User: A methionine sits on a helix in the site on this target, a ProQ/FINO family protein from Arsenophonus, and a minibinder gathers several side chains around it.
Target: LESPKPLKVGIGKDIRKMIAEKGLDIPNSQISTGLMAYTQTEAYQKSLVEFSSRFNLDGLVDGEVTDKQRERAKKKLDELQASK
Starting binder: SGDALFANVTFDFDNEDDEEMQRRYEALFVASARSDNPSYSEARARRLYRLELRIARRPARAAAASSGSGGSISLLEFLLPMSSEVEAEIRRQ

This is the structural model for those sequences.
């Protein structure tokens, strides 16, 4: 089993393109709401702390997790774990 | 159409201020819903937004995100059931 990896900045456009190419009927608003929820999961936030790179939909490196972004994720993880 | 409002907008929720981004996203969602459904009041559009957000944030979906194989497969598996769940909840109302 694998945890999520950090996503490319701007991945939403790529997701909409992939959804259209697969002929799936998912409204763009639901793609965005789902992406927001996905990135707010504890597992995804842990990936921002763990990885230095971001990955596109093909699993290839495409961008980086900056120190600012990593520190923000650590704070968010502390908040999520403290509320347990 | 309302869906066109999302065509050139990318929300990088892990890259910007969460509160400001969420306010902008909610506003865009409401505008889109009212464009697609002109009879919707702002209040009704906000209720739809909250419904979709509640469905997207269900604990079972968080577990699915953790158990995915990574990459696009994991994200797609997260997104695919959301549409049918929203439709089912609307029918219950």
């Amino acid at each position: 089993l694998e945890s999520p990896k950090p996503l490319k900045v701007g991945i939403g456009k790529d997701i909409r393109k992939m959804i259209a190419e697969k002929g799936l009927d998912i409204p763009n608003s639901q793609i965005s709401t789902g992406l927001m929820a996905y990135t707010q999961t504890e597992a995804y936030q842990k990936s921002l702390v763990e990885f230095s790179s971001r990955f596109n939909l093909d699993g290839l490196v495409d961008g980086e997790v900056t120190d600012k972004q990593r520190e923000r994720a650590k704070k968010k993880l502390d908040e999520l774990q403290a509320s347990k | 159409s309302g869906d066109a409002l999302f065509a050139n907008v990318t929300f990088d929720f892990d890259n910007e201020d969460d509160e400001e981004m969420q306010r902008r996203y909610e506003a865009l969602f409401v505008a889109s819903a009212r464009s697609d459904n002109p009879s919707y009041s702002e209040a009704r559009a906000r209720r739809l937004y909250r419904l979709e957000l509640r469905i997207a944030r269900r604990p079972a979906r968080a577990a699915a995100a953790s158990s995915g194989s990574g990459g696009s497969i994991s994200l797609l598996e997260f997104l695919l059931p959301m549409s049918s769940e929203v439709e089912a909840e609307i029918r219950r109302q």
How is the interface arranged?

Reply: That is the target's Met36, touched by binder Phe13, Tyr25 and Leu53. The binder's fifth helix lies across target Gly34 and Tyr38, while its acidic residues meet Arg54, Arg72 and Lys76. All structures and outcomes here are computed, not measured, so real binding may differ.

User: In the first trial, what happens to binding with binder Phe13 to Tyr, Glu16 to Asn and Phe78 to Gly?

Reply: Predicted binding gets weaker. No reliable pose emerges. Phe78 originally covers target Gly34, Ala37 and Tyr38, Phe13 touches Met36, and Glu16's backbone bonds to Arg72. Glycine removes a ring and suits helices poorly, but no substitution is isolated.

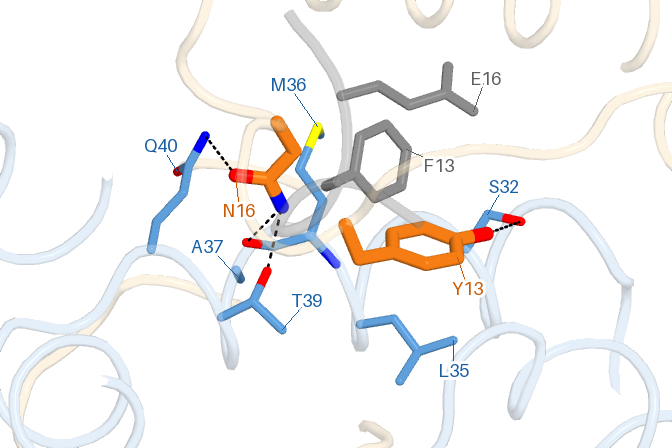
Phe13 to Tyr and Glu16 to Asn with target Met36 and Gln40, showing old side chains gray, new ones orange and target residues blue. In every panel, a dashed line is a polar contact in that particular model; the text goes by what most predictions agree on, which may be fewer bonds.

User: Would you expect Tyr25 to His to destabilise the complex?

Reply: No, it is predicted to be far more stable. Tyrosine hydrogen-bonds to target Thr33 and the Ser29 backbone. Histidine bonds to Ser32 instead, still resting against Thr33 and Met36. The smaller polar ring may fit this helix face better. This design becomes the parent sequence, the basis for further substitutions.

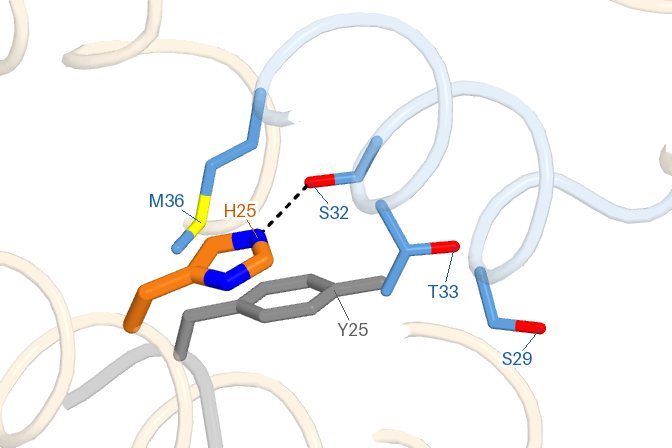
Tyr25 to His with target Ser29, Ser32, Thr33 and Met36.

User: What do Met21 to Ile and Ser69 to Thr do to the strength of the complex?

Reply: Nothing notable is predicted. Ile21 gives up methionine's contact with target Met36, and residue 69 only grazes the target's N-terminus either way. Both positions seem peripheral, and neither substitution is kept.

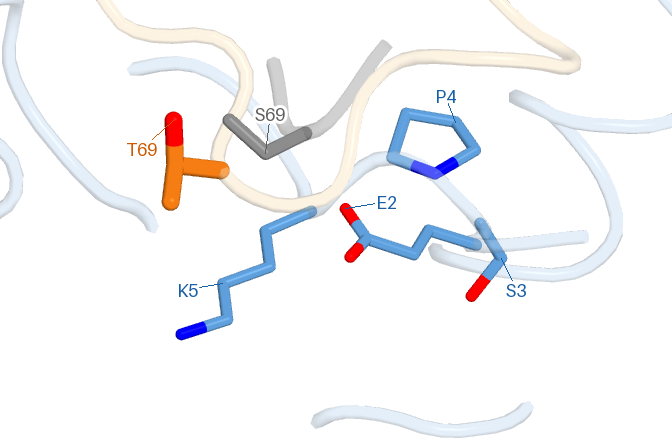
Ser69 to Thr beside target Glu2 through Lys5.

User: Would a variant with Asn15 to Leu and Met82 to Phe bind better or worse than the parent sequence?

Reply: Far better, by prediction. Residue 15 moves from target Gln69 to Val9, a natural hydrophobic partner for leucine. Phe82 keeps methionine's contacts with Gln30, Thr33 and Gly34, where a flat ring may cover the exposed backbone well. Either could be responsible, and both join the parent sequence.

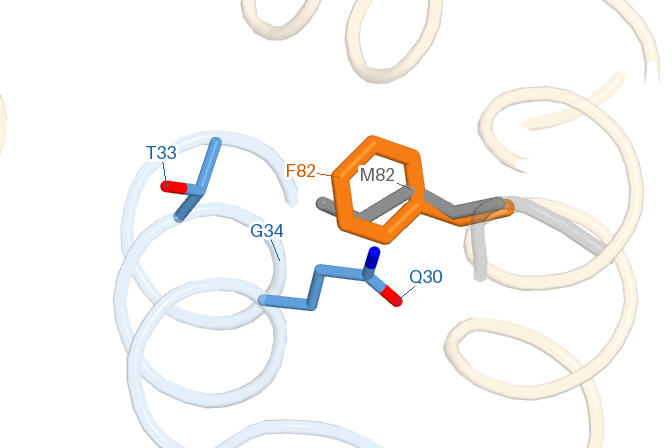
Met82 to Phe against target Gln30, Thr33 and Gly34.

User: What happens with Leu53 to Glu, Gly68 to Trp and Ser69 to His?

Reply: Predicted binding gets much weaker. The pose becomes uncertain. A charge replaces the leucine against target Met36, and two large rings enter a loop that only skims the target's N-terminus. Either change could plausibly hurt.

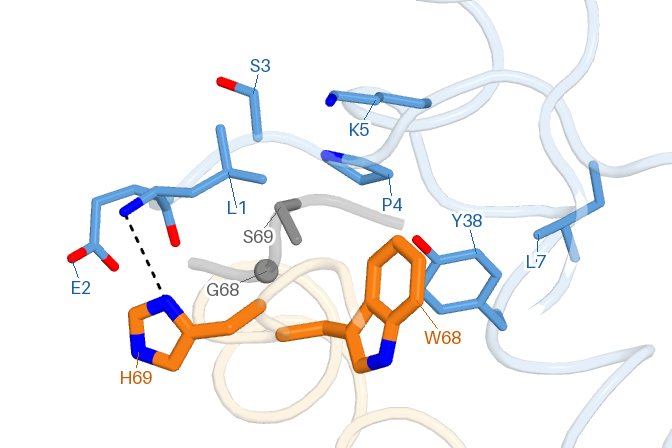
Gly68 to Trp and Ser69 to His near target Leu1 through Lys5.

User: Would you expect Val9 to Gln and Ser66 to Leu to destabilise the complex?

Reply: No, predicted stability stays about the same. Leu66 reaches target Leu1, but residue 9 loses its backbone hydrogen bond to Arg16, and binder Phe78 loses contact with Ala37 and Tyr38. Gains and losses may cancel, and the parent sequence stays.

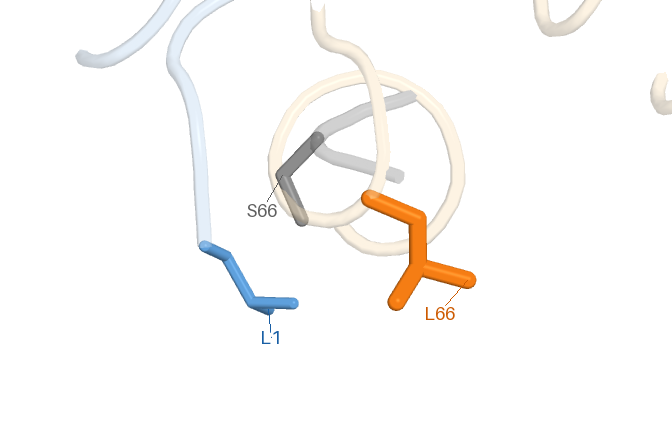
Ser66 to Leu beside target Leu1, with the old binder overlaid on the new pose.

User: What does Leu79 to Ala do to the strength of the complex?

Reply: It weakens it greatly in the prediction. Leucine sits against target Gly34, whereas alanine only brushes it and nearby Ile15, Ile31 and Leu35. Glycine leaves room on a helix surface, and a methyl group is probably too small to fill this hydrophobic hollow.

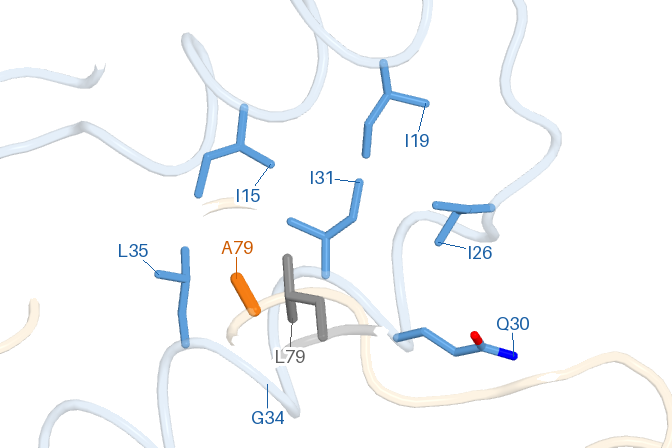
Leu79 to Ala among target Ile15, Ile31, Gly34 and Leu35.

User: Would Val9 to Tyr with Ser67 to Thr bind better or worse?

Reply: Worse than the parent sequence, as modelled. Tyr9 keeps the backbone bond to target Arg16, and Thr67 grazes Glu2 just as serine does. The contacts don't explain the decline.

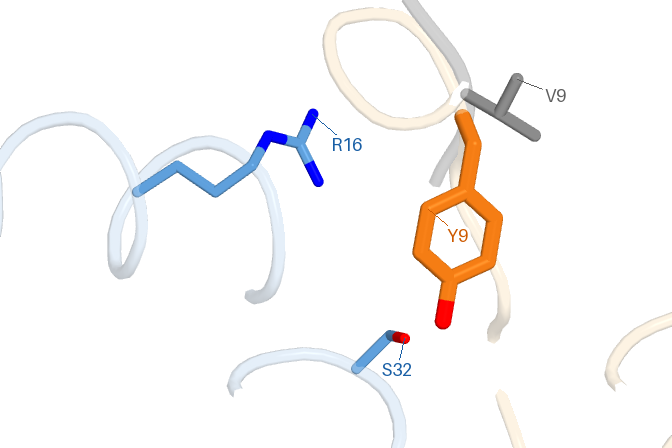
Val9 to Tyr near target Arg16 and Ser32.

User: What happens to binding if we go with Leu53 to Tyr?

Reply: It is expected to get much weaker. Both side chains touch target Met36, and elsewhere binder Asp18 stops packing against Arg72. That hardly accounts for so large a drop, though the bulkier, hydroxyl-bearing ring may fit poorly here.

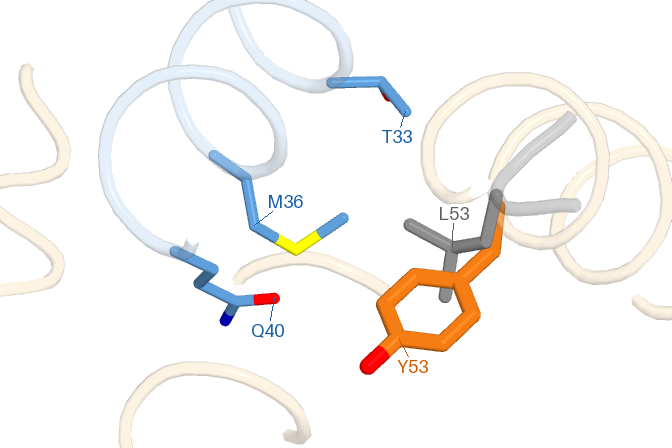
Leu53 to Tyr with target Thr33, Met36 and Gln40.

User: Would you expect Asp14 to Asn, Glu16 to Arg and Phe82 to Asn to destabilise the complex?

Reply: Yes, it is likely to be greatly destabilised. No dependable pose remains. In the parent sequence, Asp14 forms a salt bridge with target Arg54 and a hydrogen bond with Tyr44, while Glu16 bonds to Thr66 and Gln69 beside Lys68. Removing two negative charges and adding a positive one probably suits this basic patch badly, but losing Phe82's ring could also matter.

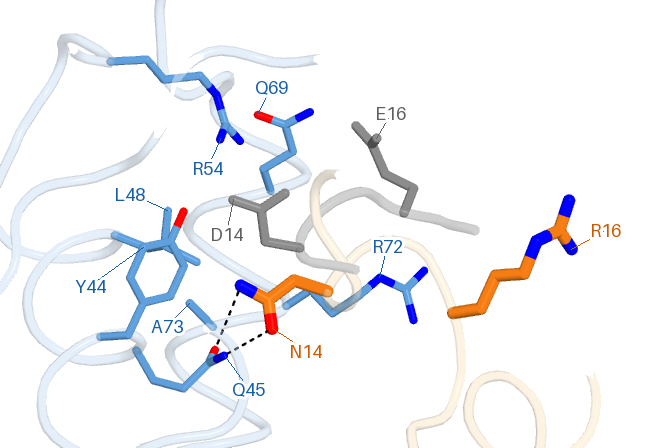
Asp14 to Asn and Glu16 to Arg near target Tyr44, Arg54, Gln69 and Arg72.

User: What does His25 to Tyr do to the strength of the complex?

Reply: The model has it much weaker. Tyrosine regains its hydrogen bonds to target Ser29 and Thr33 but loses histidine's bond to Ser32. Histidine is thus preferred in two backgrounds, suggesting that fit matters more here than the number of bonds.

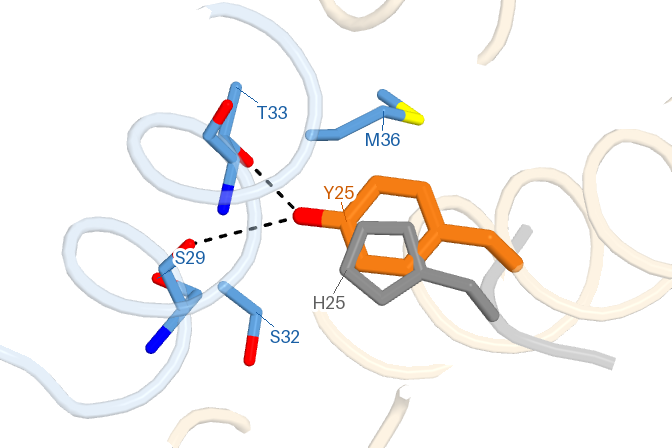
His25 to Tyr with target Ser29, Ser32, Thr33 and Met36.

User: Would a variant with Ser35 to Val, Ser72 to Ala and Val86 to Leu bind better or worse?

Reply: Better, according to the prediction. Val35, like serine, makes no lasting target contact. Ala72 keeps target Met18 but lets go of Leu57, Leu86 stays against Gln30, and binder Glu52 gains a hydrogen bond to Thr33. Alanine and leucine favor helices and may steady the fifth one, though their contributions can't be separated. All three enter the parent sequence.

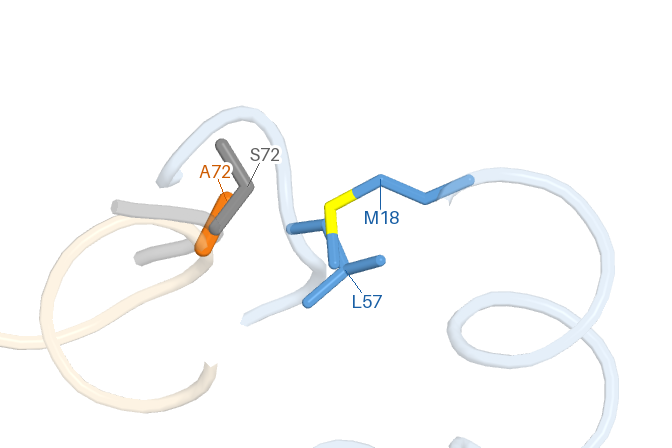
Ser72 to Ala with target Met18 and Leu57.

User: What happens with Asp14 to Tyr, Leu15 to Trp and Ser69 to Thr?

Reply: Predicted binding gets weaker. The binder shifts, with Tyr14 leaving target Tyr44 and Arg54 for Met36, and Trp15 reaching Gln40, Gln45, Arg72 and Lys76. Thr69 remains marginal. The new aromatic contacts may not compensate for the lost salt bridge.

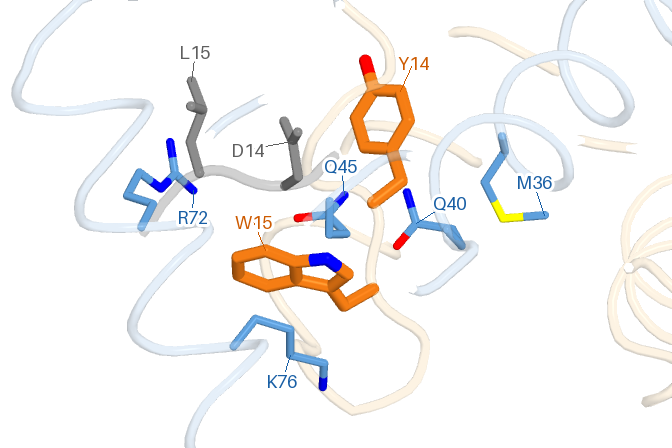
Asp14 to Tyr and Leu15 to Trp with target Met36, Gln40, Arg72 and Lys76, the old binder overlaid on the new pose.

User: Would you expect His25 to Ala to destabilise the complex?

Reply: Yes, severely, in the model. Alanine loses the hydrogen bond to target Ser32 and the packing against Ser32 and Thr33, only brushing Met36. With tyrosine also disfavored, this position seems to need a medium-sized side chain able to bond to Ser32.

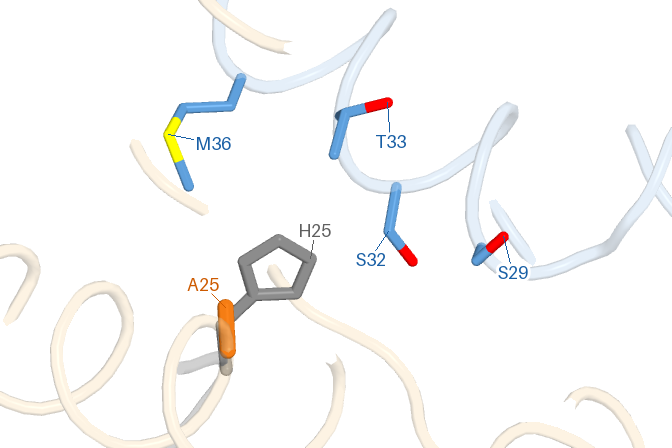
His25 to Ala with target Ser32, Thr33 and Met36.

User: What does Ser83 to Arg do to the strength of the complex?

Reply: It is predicted to weaken it sharply. Serine touches target Ile26 and hydrogen-bonds to Gln30. Arginine reaches Pro27 and forms a salt bridge with Asp25, but the bonds to Gln30 from both this position and binder Glu87 disappear. An exposed salt bridge is probably a poor trade for them.

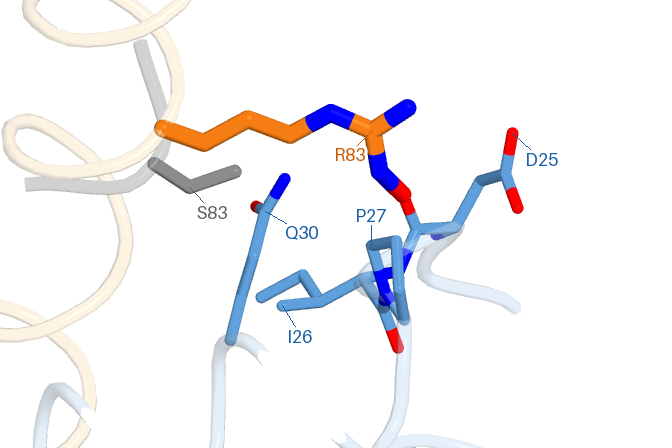
Ser83 to Arg with target Asp25, Ile26, Pro27 and Gln30.

User: Would Asp3 to Glu, Asp14 to Pro and Phe78 to Leu together bind better or worse?

Reply: Far worse, as computed. The pose moves, although Glu3 still bonds to the backbone of target Asn28 and Ser29. Pro14 loses the bonds to Tyr44 and Arg54, and binder Glu16 takes over the salt bridge, leaving Thr66 and Gln69. Leu78 touches only Tyr38, giving up Gly34 and Ala37. Any of these changes may contribute.

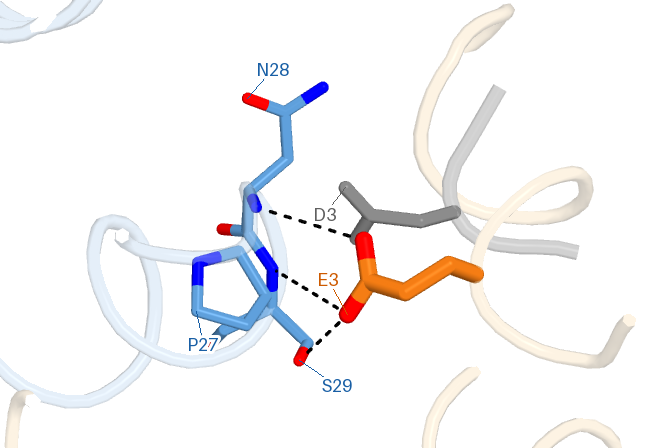
Asp3 to Glu with target Pro27, Asn28 and Ser29.

User: Which design is best overall?

Reply: The parent sequence carrying Asn15 to Leu, Tyr25 to His, Ser35 to Val, Ser72 to Ala, Met82 to Phe and Val86 to Leu. It is predicted to bind far better than the start, with a confidently modelled interface.
Final binder: SGDALFANVTFDFDLEDDEEMQRRHEALFVASARVDNPSYSEARARRLYRLELRIARRPARAAAASSGSGGAISLLEFLLPFSSELEAEIRRQ

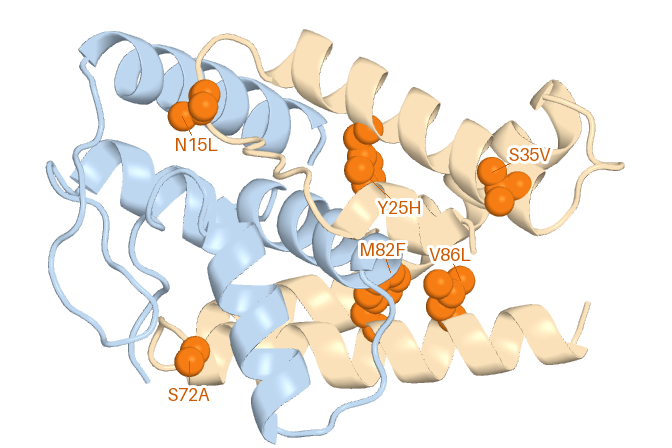
The final complex, with target pale blue, binder pale orange and side chains that differ from the start as orange spheres.

User: What does this target want from a binder?

Reply: The predictions favor close-fitting cover of the target helix from Gln30 to Tyr38. Single substitutions give the clearest evidence, supporting binder His25 at Ser32, Leu53 against Met36, Leu79 over Gly34, and a small hydrogen-bonding Ser83 beside Gln30.

Combined substitutions suggest, less firmly, aromatic rings at binder positions 78 and 82 and acids at 14 and 16, facing the target's Arg54 and Lys68 region. Binder Asp18 also pairs with Arg72 and Lys76, though no trial tests it.

The predictions disfavor tyrosine at binder positions 25 and 53, alanine at 25 and 79, arginine at 83, and combinations that remove Asp14's charge. Extra bulk or a new salt bridge is not expected to help when it displaces contacts that already fit.